The target, a co-chaperone DjlA N-terminal domain-containing protein from Spirosomataceae (possibly one domain of it): MLAFYQQLGKVFYGIAHVDGTVRFDEVEKLDTIVKNHWLPLEDTFDEFDTDSAYQIEIVFSWLNENDWDQSSILSDFKDYIKEHPKLFSKANRQLIYDTAEQIAESFHGMNKKEKSYLIELGHLLDD

The starting binder, an antibody Fv: VH: QVQLQESGPGLVKPSETLSLTCTVSGYSDKVLVYYNWIRQPFGKGLEWMGYINVVDNTNFNPSLKNRVTISRDTSKNQFSLKLSSVTAADTAVYYCARIERPDIKVYWGQGTTVTVSS VL: DIQMTQSPSSLSASVGDRVTITCRASQDISNNLNWYQQKPGKAPKLLIYYADDLQSGVPSRFSGSGSGTDYTFTISSLQPEDIATYFCQQYKNYTMTFGGGTKLEIK

Modelled complex:
């Protein structure tokens, strides 16, 4: 489902933009992770097209180009999880968190705002 | 009240495989948890050996990579360590540990001493 | 592979002294650093995570600071029960490396 990958693009934009600026290192890290980890998984989703995982990058790039405000991203994601529990397997929850954490660490390491975002994300994924 | 307890033989002969089990009690549904083996060789500090997570993904200390296997048995709430081709240098106290993220919490077992001797 | 260099390896101090222990990482670990206390015959106890966040129930005399590659652990006023070995531990990139430890004794 395209909406699943679109939500992930928003979530990963949120961690990258939490300081108000998305850095090239964060964009490059996301591209690597989508190619290595998210694209290979899309064959395991019964309802998805091939290459749907590129929606992660498409949505991320659009939000970044428009300097989108990230303040509602995690609350919207919380609602999406509640409505689509079958999409949030243990493996997907782990990969979502690991992707966000790697983005947070990719430029100058993790700061307090990124840590707070990851704490909130982690709680959503454990619930 | 998550609790961990190591079990296994205290004596292993050189060249054999060291095998330990950690039993986890005090159930949790958390996903972002990492089950670790950490050892403290005689006269040395702590050495991380590796972890396994709730979906059986593993990562190992590169210095031990060819000798370490970590596995889980979810039906028994256990995870296990195998260390192959042991020598006297592998004599240590072995700890199992559960690490939760992103708010770091660490639960340790009591530790079990394993001696490698002929 | 990230190496952790901890110093000093041993330290003697009097009750009430300020105690400082340092760890240096071989590369930036982005505050992914824990400090542990280990008493003889016991498993380590986590005191501080993320370089400066105090675990619940840990006395406020313990603190951590630092960033990048250089990190510091401080006991503001040493107490008799603080006799232990202290370890730093990095957890960046899903690997873990411990410092060599600092054995703390009371004079």
């Amino acid at each position: 489902m395209l909406a699943f990958y679109q939500q992930l693009g928003k979530v990963f934009y949120g961690i990258a933009h939490v300081d108000g600026t998305v850095r090239f290192d964060e964009v490059e890290k996301l591209d690597t992770i989508v190619k290595n980890h998210w694209l290979p998984l899309e064959d395991t989703f019964d309802e998805f097209d091939t290459d749907s995982a590129y929606q992660i990058e498409i949505v991320f790039s659009w939000l970044n180009e428009n300097d989108w405000d990230q303040s509602s991203i995690l609350s919207d994601f919380k609602d999406y999880i509640k409505e689509h529990p079958k999409l949030f397997s243990k493996a997907n929850r782990q990969l979502i968190y690991d992707t966000a954490e790697q983005i947070a660490e990719s430029f100058h390491g993790m700061n307090k705002k990124e840590k707070s975002y990851l704490i909130e994300l982690g709680h959503l994924l454990d619930d | 009240q998550v609790q961990l307890q190591e079990s296994g033989p205290g004596l292993v002969k050189p060249s054999e495989t060291l095998s330990l089990t950690c039993t986890v009690s005090g159930y949790s549904d958390k996903v972002l948890v990492y089950y670790n083996w950490i050892r403290q060789p005689f006269g040395k500090g702590l050495e991380w050996m590796g972890y396994i997570n709730v979906v059986d993904n593993t990562n190992f200390n590169p210095s031990l990579k060819n000798r370490v296997t970590i596995s889980r048995d979810t039906s028994k709430n256990q995870f296990s360590l195998k260390l192959s081709s042991v020598t006297a240098a592998d004599t240590a106290v072995y700890y199992c540990a559960r690490i939760e993220r992103p708010d770091i919490k660490v639960y340790w077992g009591q530790g079990t001493t394993v001696t490698v001797s002929s | 592979d990230i190496q952790m260099t901890q110093s000093p390896s041993s330290l003697s101090a009097s009750v009430g002294d300020r105690v400082t222990i340092t760890c240096r990482a071989s590369q930036d670990i982005s505050n992914n650093l824990n400090w542990y206390q280990q008493k003889p015959g016991k498993a380590p106890k986590l005191l501080i995570y993320y370089a400066d966040d105090l675990q619940s129930g840990v006395p406020s005399r313990f603190s951590g600071s630092g960033s990048g590659t250089d990190y510091t652990f401080t006991i503001s006023s040493l107490q008799p029960e603080d006799i232990a070995t202290y370890f730093c531990q990095q957890y960046k990139n899903y690997t873990m490396t411990f410092g060599g430890g600092t054995k703390l004794e009371i004079k």

The site was mostly helical. Tyr97, Ile119 and Gly122 offered a surface for nonpolar packing, beside an acidic stretch of Asp98, Glu101 and Glu105. Lys90, Arg93, Lys115 and Asp126 added further charges. Binder residues are marked heavy or light and numbered sequentially along each chain, and unmarked residues belong to the target. All structures and binding effects described here were predicted by computation, and none was measured.

The first variant put phenylalanine in place of light Tyr94, in CDR-L3, which had hydrogen-bonded to Asp98 and Glu101. This made for a predicted binder about as good as its parent, meaning the best design so far, and was not kept. The ring rested against Asp98, Glu101 and Gln102, so packing may have offset the missing hydroxyl.

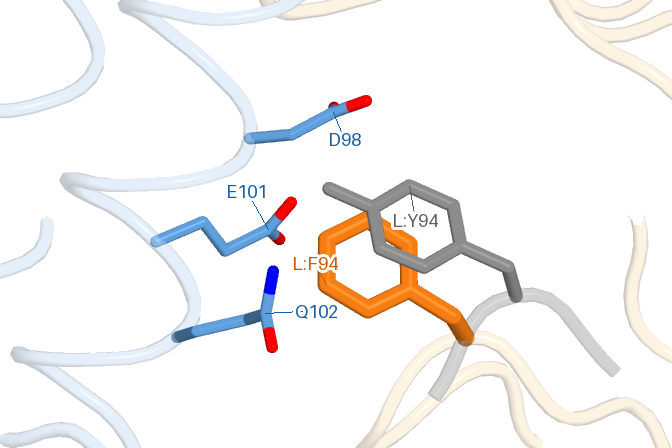
Phenylalanine in place of light Tyr94 near Asp98, Glu101 and Gln102, with the old side chain gray, the new one orange and target residues blue. The close-ups each come from a single predicted structure, whose polar contacts are dashed; the text counts only contacts that most of the models share.

Next came arginine in place of light Tyr91, a CDR-L3 residue with no consistent target contact. Predicted binding improved greatly, and this variant became the parent. The arginine formed a salt bridge with Glu101, while light Asp52 gained one with Lys115. A positive charge facing the acidic stretch plausibly helped, although shifts elsewhere may have contributed.

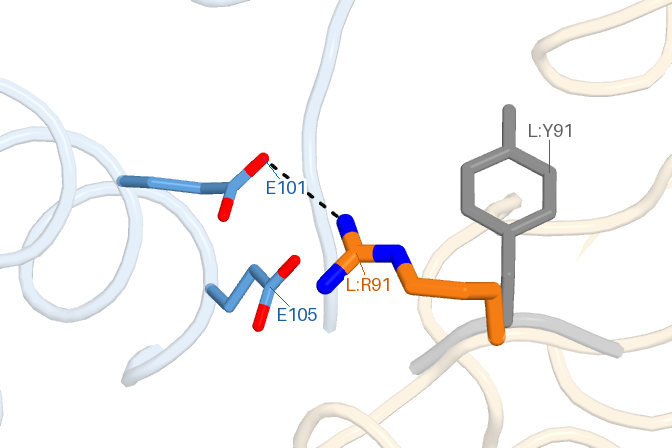
Arginine in place of light Tyr91, with Glu101 and Glu105.

Glutamine was tried in place of heavy Val31, in CDR-H1, which lay against Lys90 and Arg93 and made a backbone hydrogen bond to Asp126. With it, the binder was expected to bind less avidly, and the parent stayed. The backbone bond survived but the packing vanished, suggesting that a flexible, polar side chain fitted less well than compact valine.

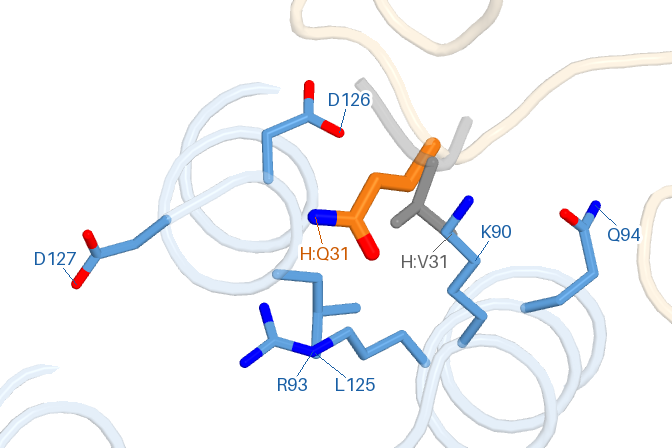
Glutamine in place of heavy Val31, with Lys90, Arg93 and Asp126.

One variant combined tyrosine in place of heavy Val55, in CDR-H2, with glycine in place of light Ser30, in CDR-L1. The valine had touched Lys90 and Ala91, and the serine had hydrogen-bonded to the Gly109 backbone. Modelled target engagement improved, and both replacements were carried forward. The tyrosine lay along Ala91, Gln94 and Leu95 and hydrogen-bonded to Asp98, while the glycine only grazed the loop around Gly109. Either the shifted heavy-chain contacts or a more flexible light-chain loop could have been responsible.

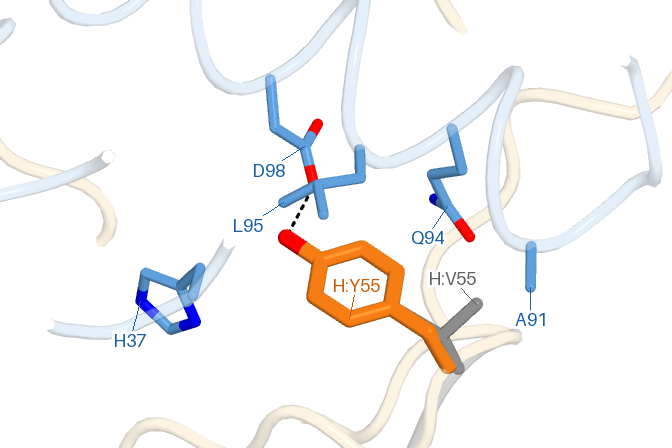
Tyrosine in place of heavy Val55, with Ala91, Gln94, Leu95 and Asp98, and the old binder overlaid on the new pose.

Aspartate in place of heavy Val31 was paired with leucine in place of heavy Pro102, in CDR-H3. The valine had packed against Lys90 and Arg93, and the proline against Tyr97, Ile119 and Gly122. The variant lost a great deal of predicted affinity and was dropped. Aspartate formed salt bridges with Lys90 and Arg93, but leucine hardly engaged the target, and heavy Arg101 lost its bridge to Glu101. Leucine may have been too long for this surface, though the two effects could not be separated.

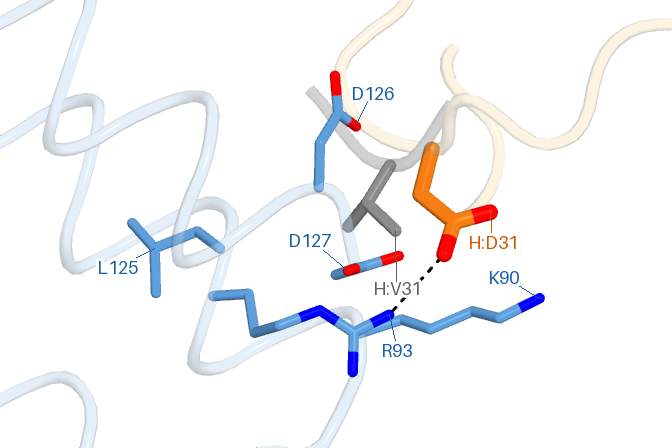
Aspartate in place of heavy Val31, with Lys90, Arg93 and Asp126.

Histidine in place of heavy Tyr34, in CDR-H1, came with valine in place of heavy Pro102. In the parent, the tyrosine hydrogen-bonded to Asp98 and the proline sat on Tyr97, Ile119 and Gly122. As far as computed binding went, the pair was beneficial, giving a new parent. Histidine made no lasting contact, whereas valine kept the proline's partners and added His123. A short, branched side chain probably suited this shallow surface.

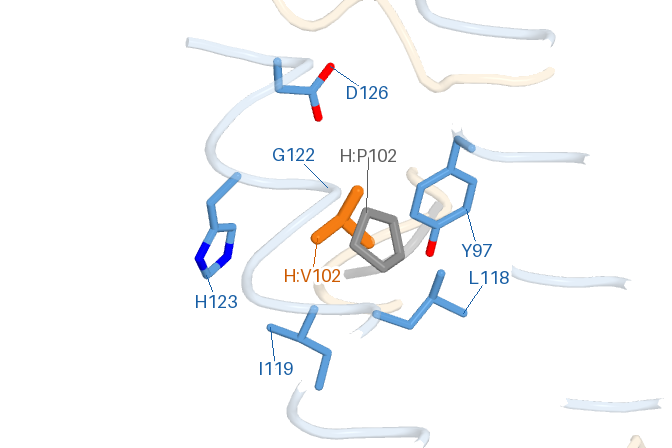
Valine in place of heavy Pro102, with Tyr97, Ile119, Gly122 and His123.

Alanine then went in place of heavy Leu32, in CDR-H1, and lysine in place of light Asn32, in CDR-L1. The leucine had spanned Gln94, Tyr97, Gly122 and Asp126, while the asparagine had only brushed Glu105. These made for a worse predicted binder and were discarded. Alanine reached only Tyr97, and lysine touched Glu105 without forming a salt bridge. Lost nonpolar bulk seemed the likelier cause.

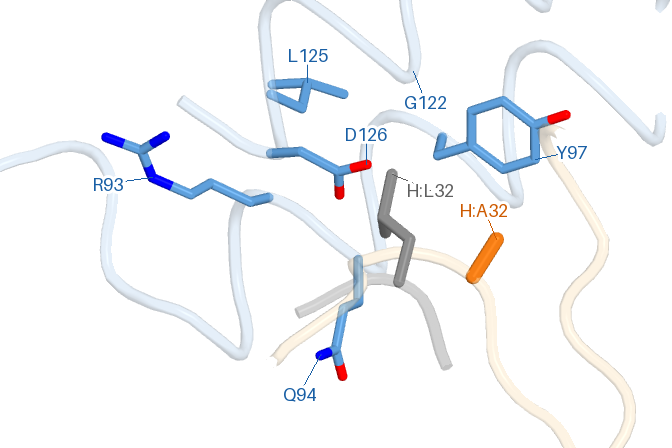
Alanine in place of heavy Leu32, with Gln94, Tyr97, Gly122 and Asp126.

Proline was put back in place of heavy Val102, which had covered Tyr97, Ile119, Gly122 and His123. Relative to the parent, predicted binding deteriorated sharply, so valine stayed. Proline missed His123, and neighbouring heavy Arg101 lost its backbone hydrogen bond to Tyr97, perhaps because the proline ring constrained the loop. This lone reversal supported valine as the useful half of its pairing with heavy His34.

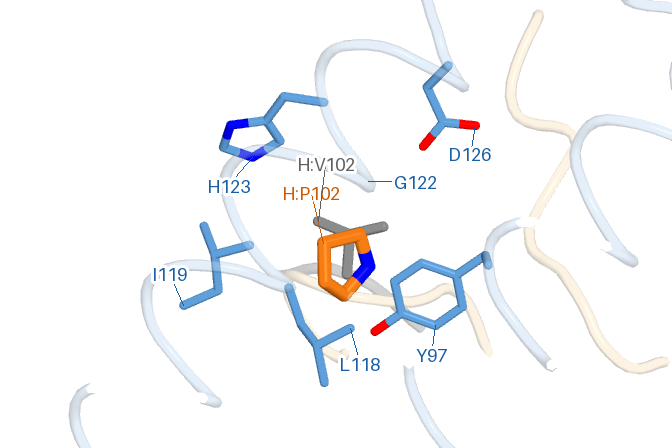
Proline in place of heavy Val102, with Tyr97, Ile119, Gly122 and His123.

Another variant carried isoleucine in place of heavy Leu32 and threonine in place of light Arg91. The leucine had touched Gln94, Tyr97, Gly122 and Asp126, and the arginine had by then bridged Glu101 and Glu105. The binder was expected to bind much as before, and the parent was retained. Isoleucine packed similarly, exchanging Gln94 for Leu125, while threonine found no stable partner. Either the arginine's salt bridges were dispensable in this setting, or new contacts from heavy Val54 and heavy Tyr55 compensated.

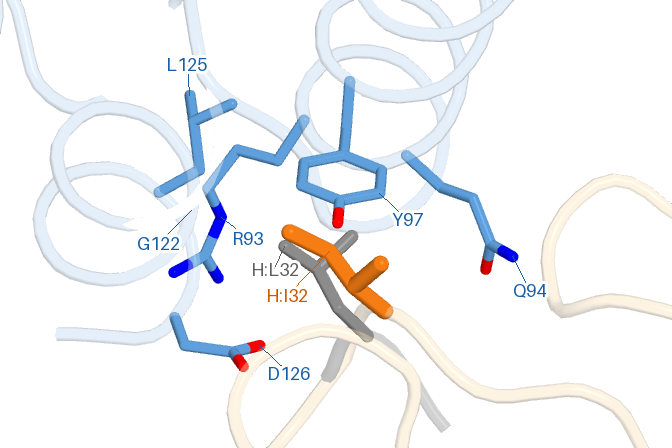
Isoleucine in place of heavy Leu32, with Tyr97, Gly122, Leu125 and Asp126.

Valine was put back in place of heavy Tyr55, which in this parent touched only Ala91. Modelled engagement improved, and the variant became the parent. Valine reached both Lys90 and Ala91. The large ring, having lost its earlier contacts, apparently offered little here. This hinted that light Gly30 had mattered in the earlier pair, though it was never tested alone.

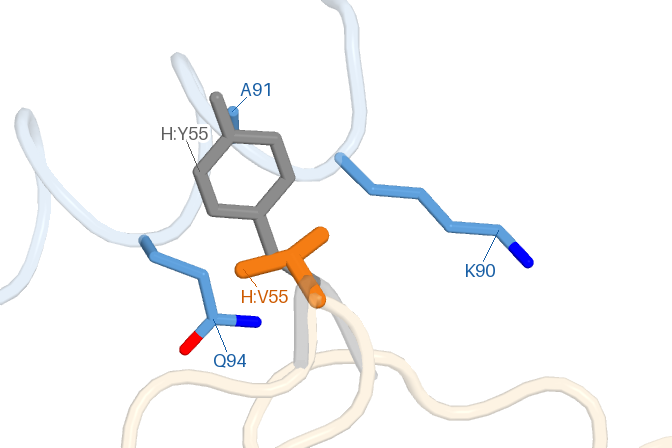
Valine in place of heavy Tyr55, with Lys90, Ala91 and Gln94.

Threonine in place of heavy Val31 was joined by tyrosine in place of heavy Leu32. Between them, the old residues had covered Lys90, Arg93, Gln94, Tyr97, Gly122 and Asp126. The variant lost predicted affinity and was set aside. Threonine hydrogen-bonded to Asp126 but left Lys90 and Arg93, and tyrosine packed broadly but lacked the leucine's backbone bond to Asp126. Added polarity or bulk may have unsettled the loop.

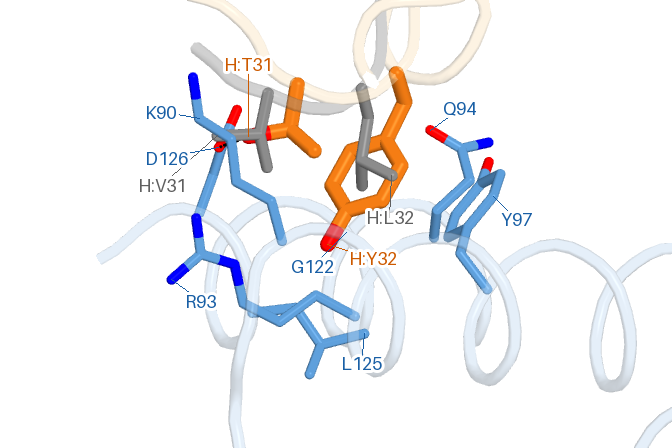
Threonine in place of heavy Val31 and tyrosine in place of heavy Leu32, with Lys90, Arg93, Tyr97 and Asp126.

Tryptophan in place of heavy Val55 was tested with lysine in place of heavy Arg101, in CDR-H3. The valine had touched Lys90 and Ala91, and the arginine had hydrogen-bonded to Gln94 and Tyr97 and bridged Asp98 and Glu101. For computed binding, the pair was severely detrimental, and neither was kept. Tryptophan touched only Ala91, and lysine retained only the Tyr97 packing and the Asp98 bridge. Its amine probably could not reproduce the network of arginine's broad guanidinium group, although the bulky tryptophan may have shared the blame.

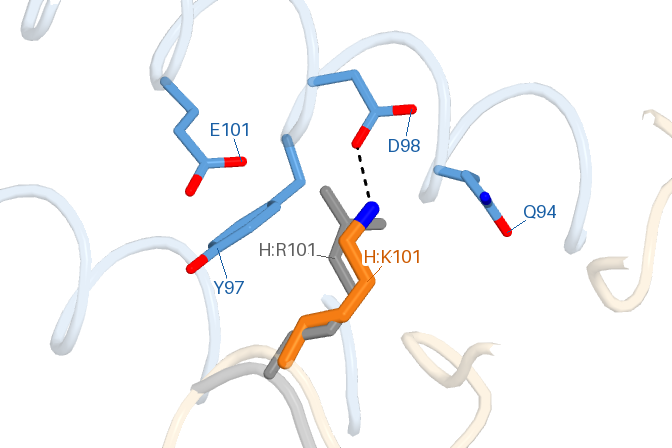
Lysine in place of heavy Arg101, with Gln94, Tyr97, Asp98 and Glu101.

Histidine went in place of heavy Asp103, a CDR-H3 residue hydrogen-bonded to His123. This made for an essentially unchanged binder in the prediction, and the parent stood. Histidine preserved the bond and also touched Ile119, so a negative charge seemed unnecessary here.

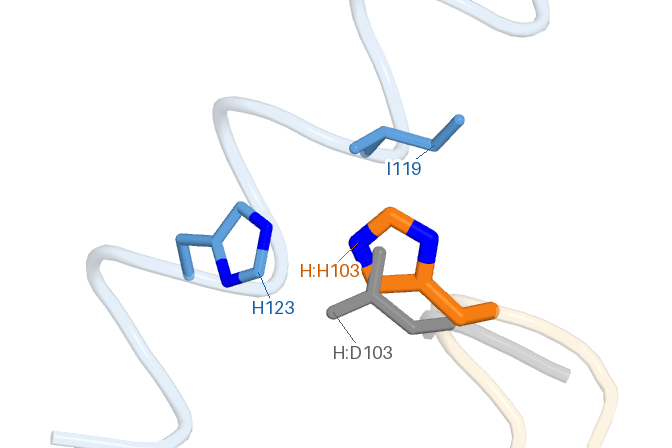
Histidine in place of heavy Asp103, with Ile119 and His123.

Serine in place of heavy Asp103, the partner of His123, was combined with glutamate in place of light Asp53, which bridged to Lys115 from CDR-L2. Predicted binding remained about level, and neither replacement was adopted. Glutamate maintained the salt bridge, while serine lost touch with the target. The His123 hydrogen bond therefore appeared to contribute little.

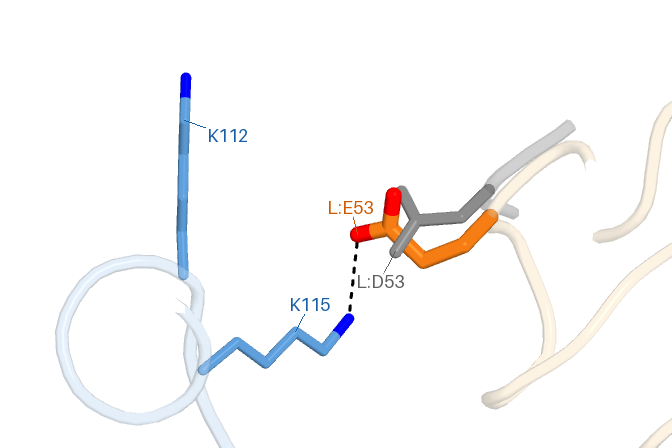
Glutamate in place of light Asp53, with Lys112 and Lys115.

Glycine in place of heavy Val31 accompanied glutamine in place of heavy Val54, in CDR-H2. Both valines had rested on Lys90, and the former also on Arg93. The binder was expected to bind about as avidly as before, so the parent stayed. Glycine kept the backbone bond to Asp126, and glutamine scarcely reached Lys90. The contacts did not explain why losing this packing was tolerated here but not with glutamine at heavy position 31.

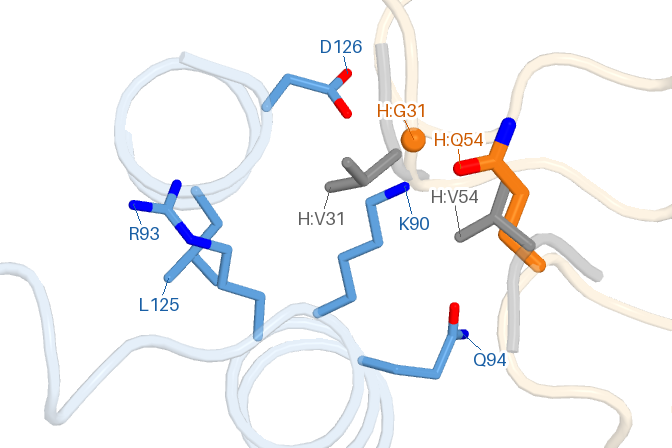
Glycine in place of heavy Val31 and glutamine in place of heavy Val54, with Lys90, Arg93 and Asp126.

The best design overall was the variant that restored heavy Val55: VH: QVQLQESGPGLVKPSETLSLTCTVSGYSDKVLVHYNWIRQPFGKGLEWMGYINVVDNTNFNPSLKNRVTISRDTSKNQFSLKLSSVTAADTAVYYCARIERVDIKVYWGQGTTVTVSS VL: DIQMTQSPSSLSASVGDRVTITCRASQDIGNNLNWYQQKPGKAPKLLIYYADDLQSGVPSRFSGSGSGTDYTFTISSLQPEDIATYFCQQRKNYTMTFGGGTKLEIK

It differed from the start by heavy His34, heavy Val102, light Gly30 and light Arg91. It was predicted to bind far better than the starting Fv, and its interface was modelled with confidence.

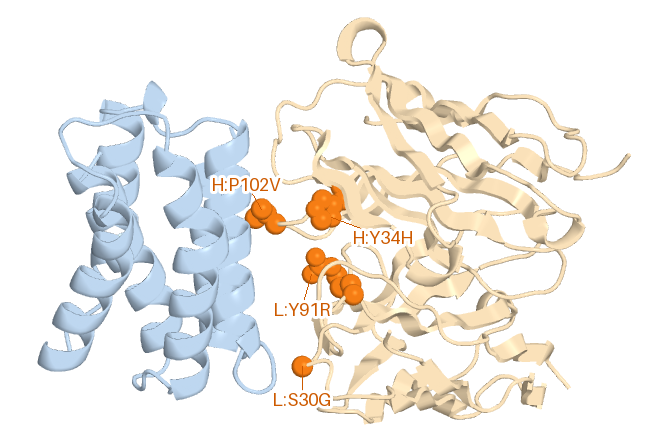
The whole final complex, with the target pale blue, the binder pale orange and side chains that differ from the start as orange spheres.

Against this target, the predictions favored moderately sized aliphatic side chains over Tyr97 and Gly122: valine at heavy 102 and leucine, or perhaps isoleucine, at heavy 32. Facing the acidic stretch, they favored arginine at heavy 101 and light 91, although the former was only replaced as part of a pair and the latter could be spared in one combination. Near Lys90, valine suited heavy 55 and heavy 31, where glycine was also tolerated. Light 53 paired with Lys115 through either acidic side chain, light 94 accepted tyrosine or phenylalanine, and heavy 103 was permissive.

The clearest things to avoid were proline at heavy 102, glutamine at heavy 31 and, with the other changes in place, tyrosine at heavy 55. Paired replacements also cast doubt on leucine at heavy 102, lysine at heavy 101, tryptophan at heavy 55, alanine or tyrosine at heavy 32, aspartate or threonine at heavy 31, and lysine at light 32.